Fitting an antibody to a charged face of plant SPT4

How does an antibody grip a surface made largely of charged side chains? The site considered here, on the transcription elongation factor SPT4 homolog from flowering plants, is rich in aspartate and glutamate, with a few basic residues and small nonpolar patches among them. Such a surface is comfortable in water, so a binder must replace the hydrogen bonds it displaces while finding something to pack against.

Target sequence: MGSSAPPAQIPTSFGHELRACLRCRLVKTYDQFRENGCENCPFFKMDEDPERIVDCTTPNFNGIISVMDPTRSWAARWLRIGKFVPGVYTLAVSEALPDDLQALCEEERVQYAPPKRV

Starting antibody Fv: VH: EVQLVESGGGVVQPGGSLRLSCAASGFTFSDYRMHWVRQAPGKGLEWVSVISSSGDLIYYADSVKGRFSISRDDSKNSLYLQMNSLRTEDTALYYCAKQSFIFDFESGRGSSSLLVWGQGTTVTVSS VL: QSVLTQPPSASGTPGQRVTISCSGSSSIIENNYINWYQQLPGTAPKLLIYSNNNRPSGVPDRFSGSKSGTSASLAISGLQSEDEADYYCAAEQRLLRAVFGGGTKLTVL

Predicted structure:
């Protein structure tokens, strides 16, 4: 009932090729980021510049959750992904988005919250 | 067949400006990150600047920040370096270079190198 | 600041094996692939070794690279007079900053 935003690509495998977006925590394989970029972060242009995938994503993340209706999910509110597309998300990343890419987020007027230190 | 040709070098007084150009051929210029690297007479290589393939990410060496501006025009297959407020220590041979990138699935790391270099254009800043 | 340290010079006679070291902090050497560039007199640099130990097409297999701990090495076996050049190690960091060593002038006696 009702329509929602199209979901992000769902990972086809769950090995060491998985990466998490440093801004939105969306989890996809390297090839999926190369194919469609990050569906929440098109301004990162990962599908146009493959090196952007390495800059904007990390293989170092903890925990995975599938969120099919982020606007109605209690977990999505706690993870601050309620406005993002349906998809697979990590619970935490251990790295911050590099400073120059944080500045890009400010220019694009999108929110970014760095992970807590310690 | 892959070629990079720099131009626009010359002699200028301190505080002056120059604009360098790098004409690219033999590859899809818009797909690649591009660099400027310089070499002062009798000295080693010093990285200067890089521009991403889309042109939206740009980085500079601390020694040139605020004075140099890198840009690209993909319709002309050209890379540029606008150099302002030039100093005598900016005297060097300026190379443009094309980045190569390989992703290693085993480590999850990317590997970059400067595969193709031009022959350089000389900038002399003297009073 | 020089983050990568190379000896300023090296020498050998034809047929010998010569090594050129490249050292730095553990974070620079361990965390990055190391590339090597050859610069023949009066010419532009040429990529000689990438990703620690790989040769691009056209580079003779007498050139080899290695990395161990806090240092990287370029080895040249069967030294020839045309190997007389400057050699630079480089680390290519995240977000595309390149760091070059100070360079090593190789003389063939």
């Amino acid at each position: 009932m009702g329509s929602s935003a199209p979901p992000a690509q769902i990972p086809t495998s769950f090995g060491h090729e998985l990466r998490a977006c440093l801004r939105c925590r969306l989890v996809k394989t390297y090839d999926q980021f190369r194919e469609n970029g990050c569906e929440n972060c098109p301004f990162f242009k990962m599908d146009e510049d493959p090196e952007r995938i390495v800059d904007c994503t990390t293989p170092n993340f903890n925990g995975i959750i599938s969120v099919m209706d982020p606007t109605r999910s209690w977990a999505a509110r706690w993870l601050r992904i309620g406005k993002f597309v349906p998809g697979v998300y990590t619970l935490a990343v251990s790295e911050a988005l590099p400073d120059d890419l944080q500045a890009l987020c400010e220019e694009e007027r999108v929110q970014y919250a760095p992970p807590k230190r310690v | 067949e892959v070629q990079l040709v720099e131009s626009g070098g010359g002699v200028v007084q301190p505080g002056g400006s120059l604009r360098l150009s790098c004409a690219a051929s033999g590859f899809t210029f818009s797909d690649y990150r591009m660099h400027w690297v310089r070499q002062a007479p009798g000295k080693g290589l010093e990285w200067v600047s890089v521009i991403s393939s889309s042109g939206d990410l740009i980085y500079y060496a601390d020694s040139v920040k605020g004075r140099f501006s890198i840009s690209r025009d993909d319709s002309k297959n050209s890379l540029y370096l606008q150099m302002n407020s030039l100093r005598t220590e900016d005297t060097a041979l300026y190379y443009c270079a094309k980045q190569s990138f390989i992703f290693d699935f085993e480590s999850g790391r990317g590997s970059s190198s400067l595969l193709v270099w031009g022959q350089g254009t000389t900038v002399t800043v003297s009073s | 600041q020089s983050v990568l340290t190379q000896p300023p010079s090296a020498s050998g006679t034809p047929g010998q094996r010569v090594t050129i070291s490249c050292s730095g902090s553990s974070s620079i050497i361990e965390n990055n692939y190391i590339n090597w560039y050859q610069q023949l007199p009066g010419t532009a640099p040429k990529l000689l070794i990438y990703s620690n130990n790989n040769r691009p097409s056209g580079v003779p297999d007498r050139f080899s690279g290695s990395k161990s701990g806090t240092s990287a090495s370029l080895a040249i076996s069967g030294l020839q007079s045309e190997d007389e050049a400057d050699y630079y190690c480089a680390a290519e960091q995240r977000l595309l900053r390149a760091v070059f060593g100070g360079g090593t002038k190789l003389t063939v006696l």

All structures and outcomes below came from computer models, and none was checked at the bench. Antibody residues carry H: for the heavy chain or L: for the light chain, and unprefixed residues belong to the target. Numbering runs sequentially along each chain. Each variant was built on the running best and compared with it.

1. The first variant combined H:Ser54→Ala + H:Phe103→Tyr. The serine, in CDR-H2, had hydrogen-bonded to Arg52, while the phenylalanine, in CDR-H3, lay against Tyr30 and Val54. The result was a better predicted binder, and both mutations were carried forward. H:Tyr103 kept the ring's packing and added a hydrogen bond to Arg19. H:Ala54 only grazed Lys45 and Glu48, and elsewhere H:Asp56 settled against Lys45 while L:Leu95 lost touch with Pro98. The new hydroxyl is an appealing explanation, but neither mutation was tried alone.

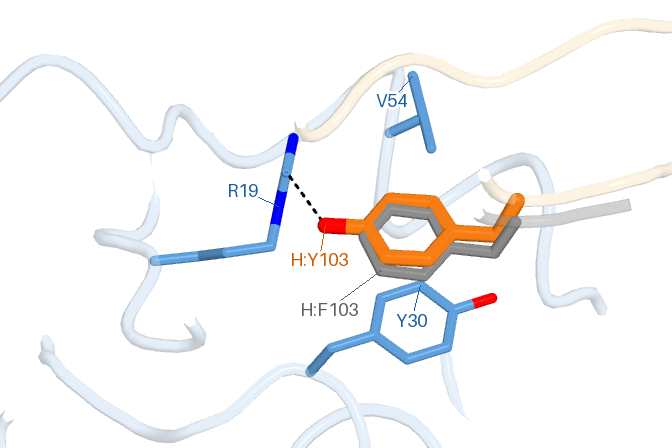
H:Phe103→Tyr beside Arg19, Tyr30 and Val54, with the old side chain in gray, the new one in orange and target residues in blue. In every panel, a dashed line is a polar contact in that particular model; some don't hold up in repeat predictions, and the text doesn't count them.

2. H:Gly110→Tyr put a large ring in CDR-H3 where the glycine had just brushed Val54. This variant was a far poorer predicted binder. The tyrosine did pack against Val54, and L:Leu95 gained a backbone hydrogen bond to Asp55, so the contacts do not explain the drop. Perhaps the loop needs glycine's small size or its freedom to bend.

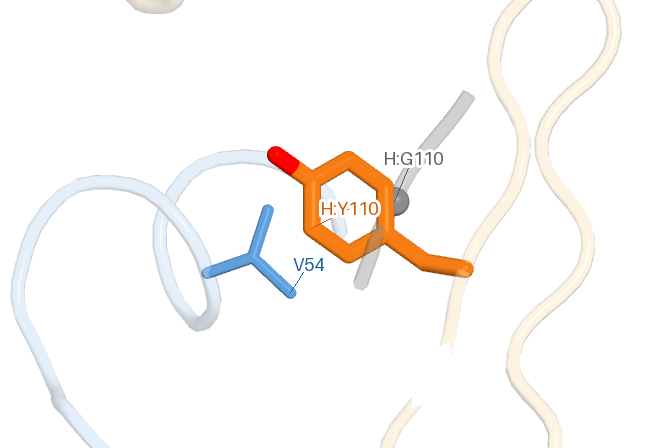
H:Gly110→Tyr next to Val54.

3. H:Phe101→Asn replaced a CDR-H3 ring that rested on Pro50, Glu51 and Val54, all in a helical stretch of the target. A much poorer predicted binder resulted, and the model could not place it reliably. A short, polar amide is probably a weak substitute for a broad ring covering the nonpolar surfaces of proline and valine.

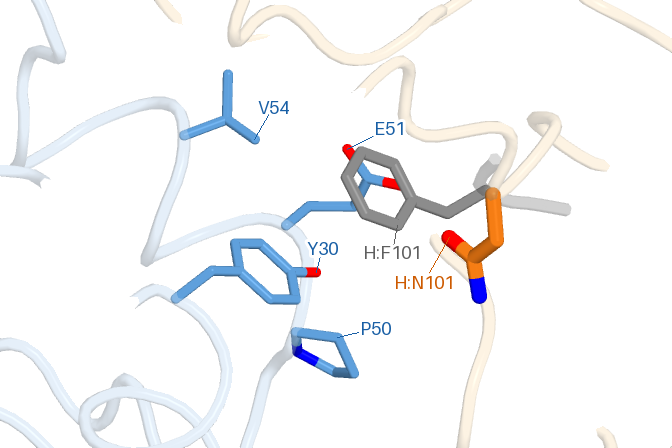
H:Phe101→Asn with Tyr30, Pro50, Glu51 and Val54.

4. H:Gly108→Gln added a side chain to a CDR-H3 residue whose only contact had been a backbone hydrogen bond to Arg19. The variant proved a better predicted binder and became the running best. That bond survived, while the glutamine hydrogen-bonded to the backbone of His16 and Leu18 and packed against Glu17 and Pro59. L:Leu95 also regained Pro98. Glutamine's long reach and neutral amide, able both to donate and to accept hydrogen bonds, seem well suited to this exposed backbone at the start of a strand.

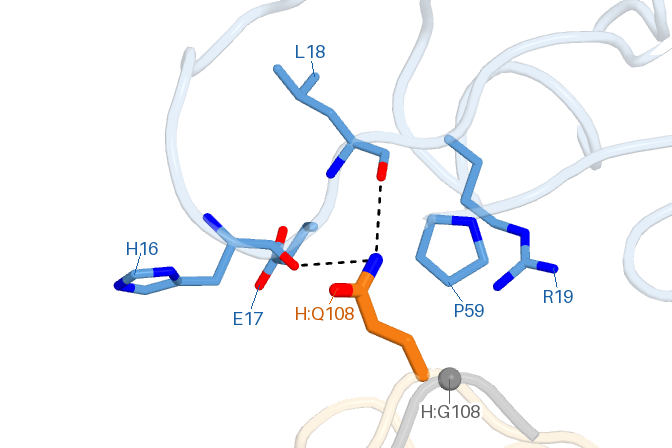
H:Gly108→Gln among His16, Glu17, Leu18, Arg19 and Pro59.

5. Next came H:Asp56→Tyr + H:Tyr103→Glu. The CDR-H2 aspartate had formed salt bridges with Lys45 and Arg52, and the tyrosine had bonded to Arg19 while lying on Tyr30 and Val54. Together they gave a far poorer predicted binder, with no trustworthy binding geometry. One mutation removed a well-matched charge and the other put a charge where a ring had packed. Either or both could have been responsible.

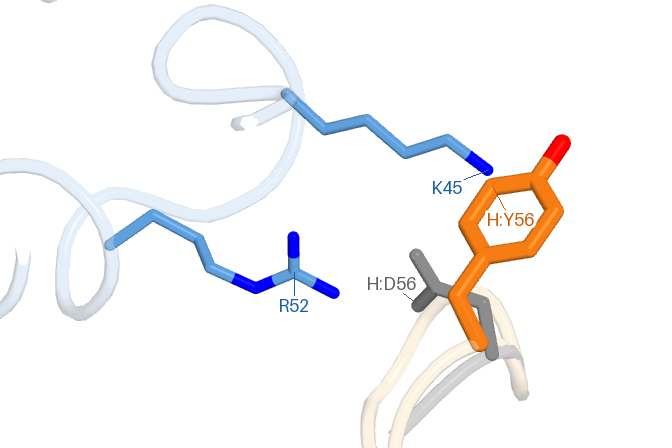
H:Asp56→Tyr near Lys45 and Arg52, with the variant superimposed on the earlier design's pose.

6. H:Tyr59→Phe + H:Phe101→Leu altered the CDR-H2 ring lying on Asp100 and the CDR-H3 ring covering Pro50, Glu51 and Val54. This pair made a much poorer predicted binder. H:Phe59 still met Asp100, but H:Leu101 reached only Glu51 and Val54. Although H:Ser53 picked up a hydrogen bond to Asp49, L:Arg94 lost its backbone contacts at Val54 and Asp55 and its packing on Asp55. Leucine may be too small to cover Pro50, though the missing hydroxyl at H:59 could also have mattered.

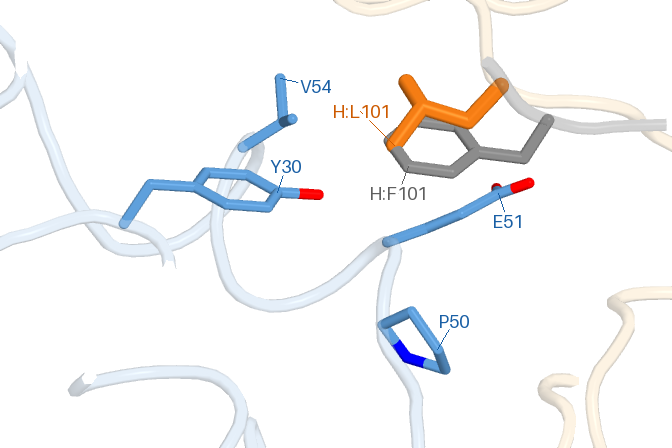
H:Phe101→Leu with Tyr30, Pro50, Glu51 and Val54.

7. H:Phe101→Ser exchanged the same ring over Pro50, Glu51 and Val54 for a very small side chain. The variant was a far poorer predicted binder and found no convincing placement on the target. As with asparagine, the likely cost was the loss of nonpolar contact over the helix.

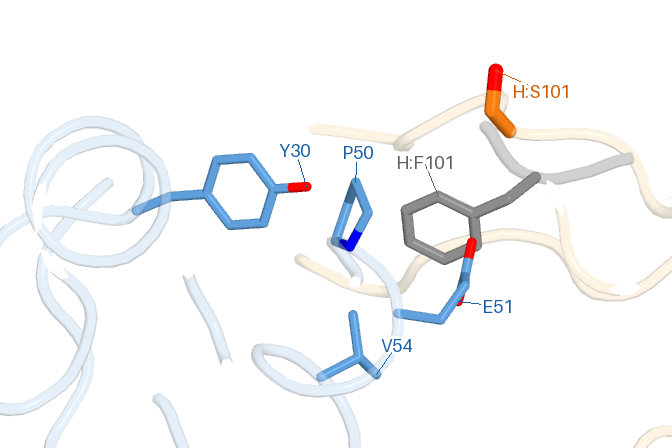
H:Phe101→Ser with Tyr30, Pro50, Glu51 and Val54.

8. H:Arg33→Tyr changed a CDR-H1 residue that formed salt bridges with Asp49, Glu51 and Asp55, but also sat close to the like charge of Arg52. What emerged was a much poorer predicted binder, whose position on the target was uncertain. Arginine's guanidinium group can engage several carboxylates at once, which a neutral phenol cannot match. That attraction apparently outweighed any repulsion from Arg52.

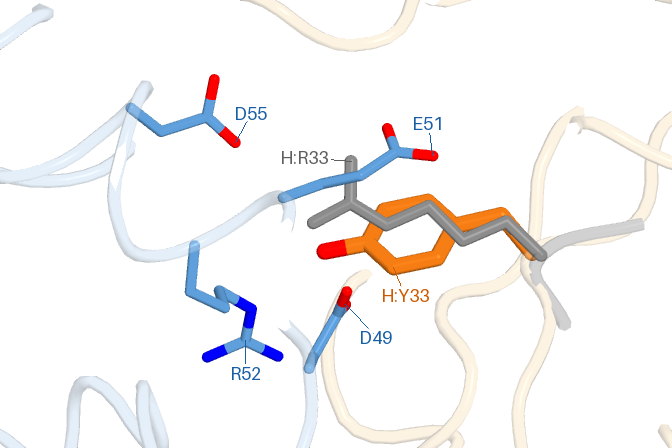
H:Arg33→Tyr near Asp49, Glu51, Arg52 and Asp55, with the variant superimposed on the earlier design's pose.

9. H:Tyr103→Glu + H:Gln108→Glu placed acids at two positions that contacted Arg19. The tyrosine had also packed on Tyr30 and Val54, and the glutamine had bonded to the backbone of His16 and Leu18. The combination was a far poorer predicted binder, and no dependable complex was obtained. Glutamate lacks both the ring of one and the hydrogen-bond donor of the other, and nearby Glu17 may have repelled it. The two effects could not be separated.

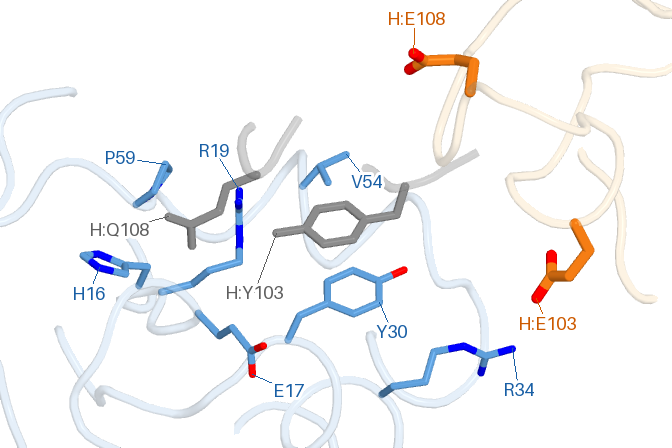
H:Tyr103→Glu + H:Gln108→Glu near His16, Glu17, Arg19, Tyr30 and Val54, with the variant superimposed on the earlier design's pose.

10. H:Arg33→Tyr + H:Gln99→His changed the arginine facing the acidic cluster and a CDR-H3 glutamine that hydrogen-bonded to Glu51. This too was a much poorer predicted binder. The antibody docked differently, with H:Tyr33 against Tyr30 and H:His99 bonded to Glu17. Both mutations removed partners of Glu51, which may have unseated the original arrangement. Since the arginine mutation was costly alone, little can be said about the histidine.

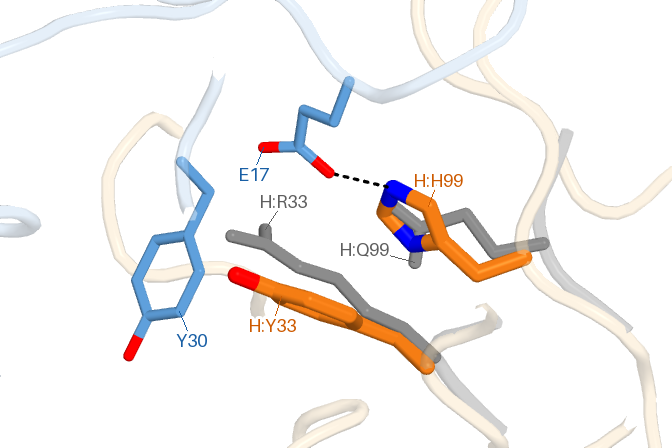
H:Arg33→Tyr + H:Gln99→His near Glu17 and Tyr30, with the previous binder superimposed on the new pose.

11. H:Phe101→Tyr added just a hydroxyl to the ring on Pro50, Glu51 and Val54. The variant was a poorer predicted binder, though by less than the earlier variants involving this position. The ring still covered Pro50 and Glu51 but left Val54, and H:Gln108 lost its packing on Glu17. The hydroxyl gained no hydrogen bond to the target and may have nudged the ring aside. This spot seems to favor both the shape and the wholly nonpolar character of phenylalanine.

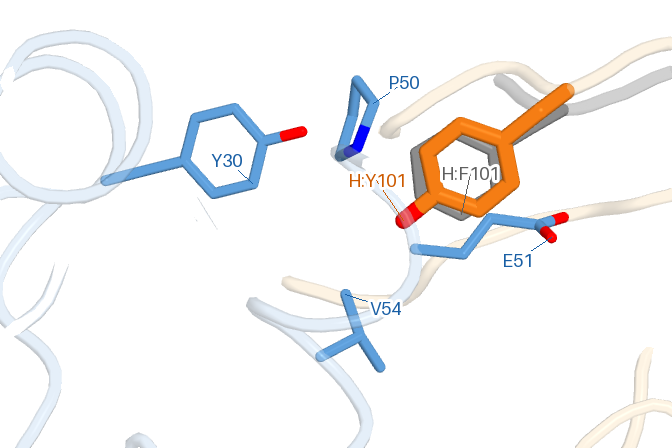
H:Phe101→Tyr with Tyr30, Pro50, Glu51 and Val54.

12. H:Arg33→Tyr + L:Leu95→His altered the arginine's salt bridges along with a CDR-L3 leucine that lay against Asp55, Pro98, Asp100 and Leu101. The outcome was a far poorer predicted binder. It adopted another pose, with H:Tyr33 on Glu17 and L:His95 on Val54. Losing the arginine could account for this by itself, so the leucine's importance remained open.

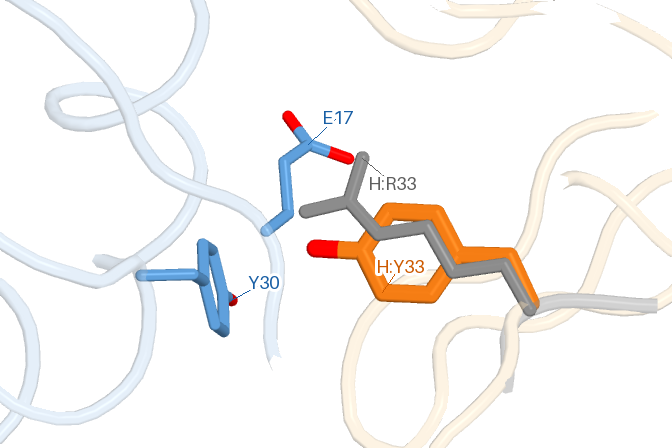
H:Arg33→Tyr near Glu17 and Tyr30, with the previous binder superimposed on the new pose.

13. H:Phe105→Tyr added a hydroxyl to the CDR-H3 ring that rested on Tyr30 and Asp31. This yielded a better predicted binder, which took over as the running best. The tyrosine preserved that packing and hydrogen-bonded to Asp31, although L:Arg94 gave up its bond to the Val54 backbone and its packing on Asp55. Unlike at H:101, the hydroxyl had a partner within reach, which probably repaid the cost of taking it out of water.

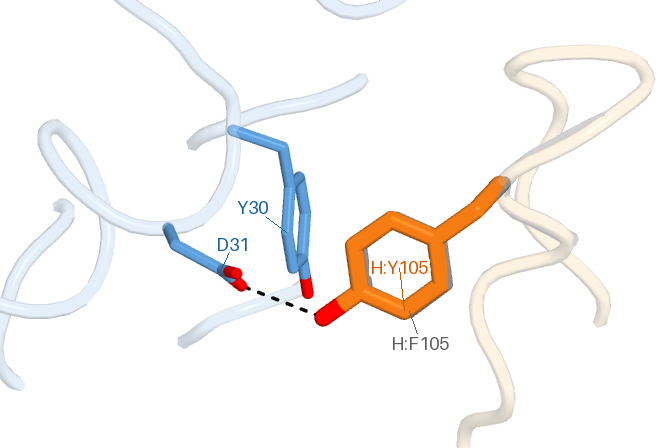
H:Phe105→Tyr beside Tyr30 and Asp31.

14. H:Tyr105→Trp enlarged that ring, which now both packed on Tyr30 and Asp31 and bonded to the aspartate. Tryptophan made a poorer predicted binder. It left both residues to lie against Glu17, and it and H:Glu106 formed backbone hydrogen bonds with His16. Meanwhile H:Gln108 lost its own contact with Glu17, and L:Arg94 its bond to the Asp55 backbone. The bulkier indole seemingly did not fit the tyrosine's place, and its new contacts failed to compensate.

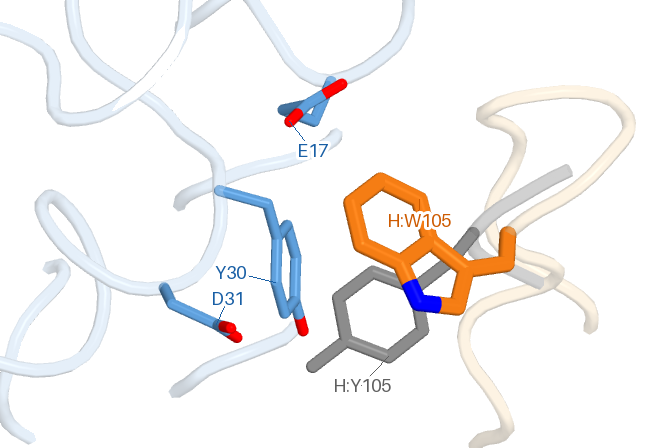
H:Tyr105→Trp with Glu17, Tyr30 and Asp31.

15. H:Gln99→His + L:Gln93→Asp changed the glutamine bonded to Glu51 and a CDR-L3 glutamine with no lasting target contact. The variant was a much poorer predicted binder. Its pose shifted, and neither new residue held a consistent contact with the target. The lost bond to Glu51 may have mattered, as may an extra negative charge near an acidic surface, but neither mutation was isolated.

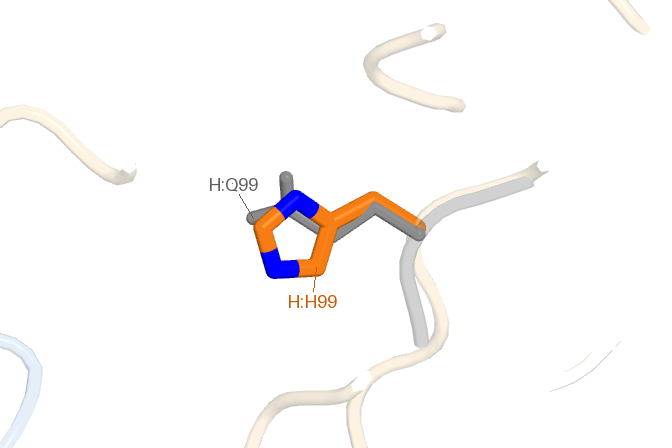
H:Gln99→His, with the previous binder superimposed on the new pose and no target residue near enough to show.

The overall best was variant 13, carrying H:Ser54→Ala + H:Phe103→Tyr + H:Phe105→Tyr + H:Gly108→Gln. It was a far better predicted binder than the starting antibody, although confidence in its modelled interface was only moderate.

Final antibody Fv: VH: EVQLVESGGGVVQPGGSLRLSCAASGFTFSDYRMHWVRQAPGKGLEWVSVISSAGDLIYYADSVKGRFSISRDDSKNSLYLQMNSLRTEDTALYYCAKQSFIYDYESQRGSSSLLVWGQGTTVTVSS VL: QSVLTQPPSASGTPGQRVTISCSGSSSIIENNYINWYQQLPGTAPKLLIYSNNNRPSGVPDRFSGSKSGTSASLAISGLQSEDEADYYCAAEQRLLRAVFGGGTKLTVL

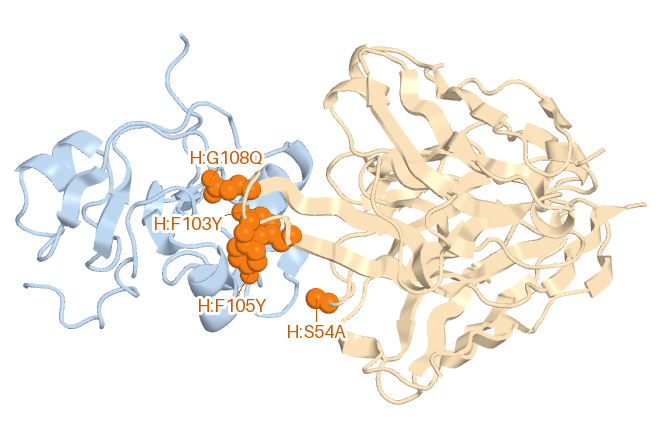
The whole final complex, with the target in pale blue, the antibody in pale orange and side chains that differ from the start as orange spheres.

For this target, the predictions favor an interface built around arginine at H:33, facing Asp49, Glu51 and Asp55, and phenylalanine at H:101, covering Pro50 and Val54. Beside that core, they favor neutral side chains that both pack and hydrogen-bond: tyrosine at H:105 for Asp31, glutamine at H:108 for the backbone of His16 and Leu18, and probably tyrosine at H:103 for Arg19. H:Asp56 opposite Arg52, H:Gln99 opposite Glu51 and L:Leu95 on Pro98 and Leu101 look worth keeping, though they were only changed in pairs. L:Arg94 and L:Arg97, never mutated, supply positive partners for Glu95 and Asp100.

The predictions argue against trading the H:33 charge for a ring, making H:101 smaller or more polar, and adding bulk such as tyrosine at H:110 or tryptophan at H:105. Less directly, they discourage new acids in the CDR3 loops. Added polar groups fared best where they kept the existing contacts and found a hydrogen-bond partner on the target.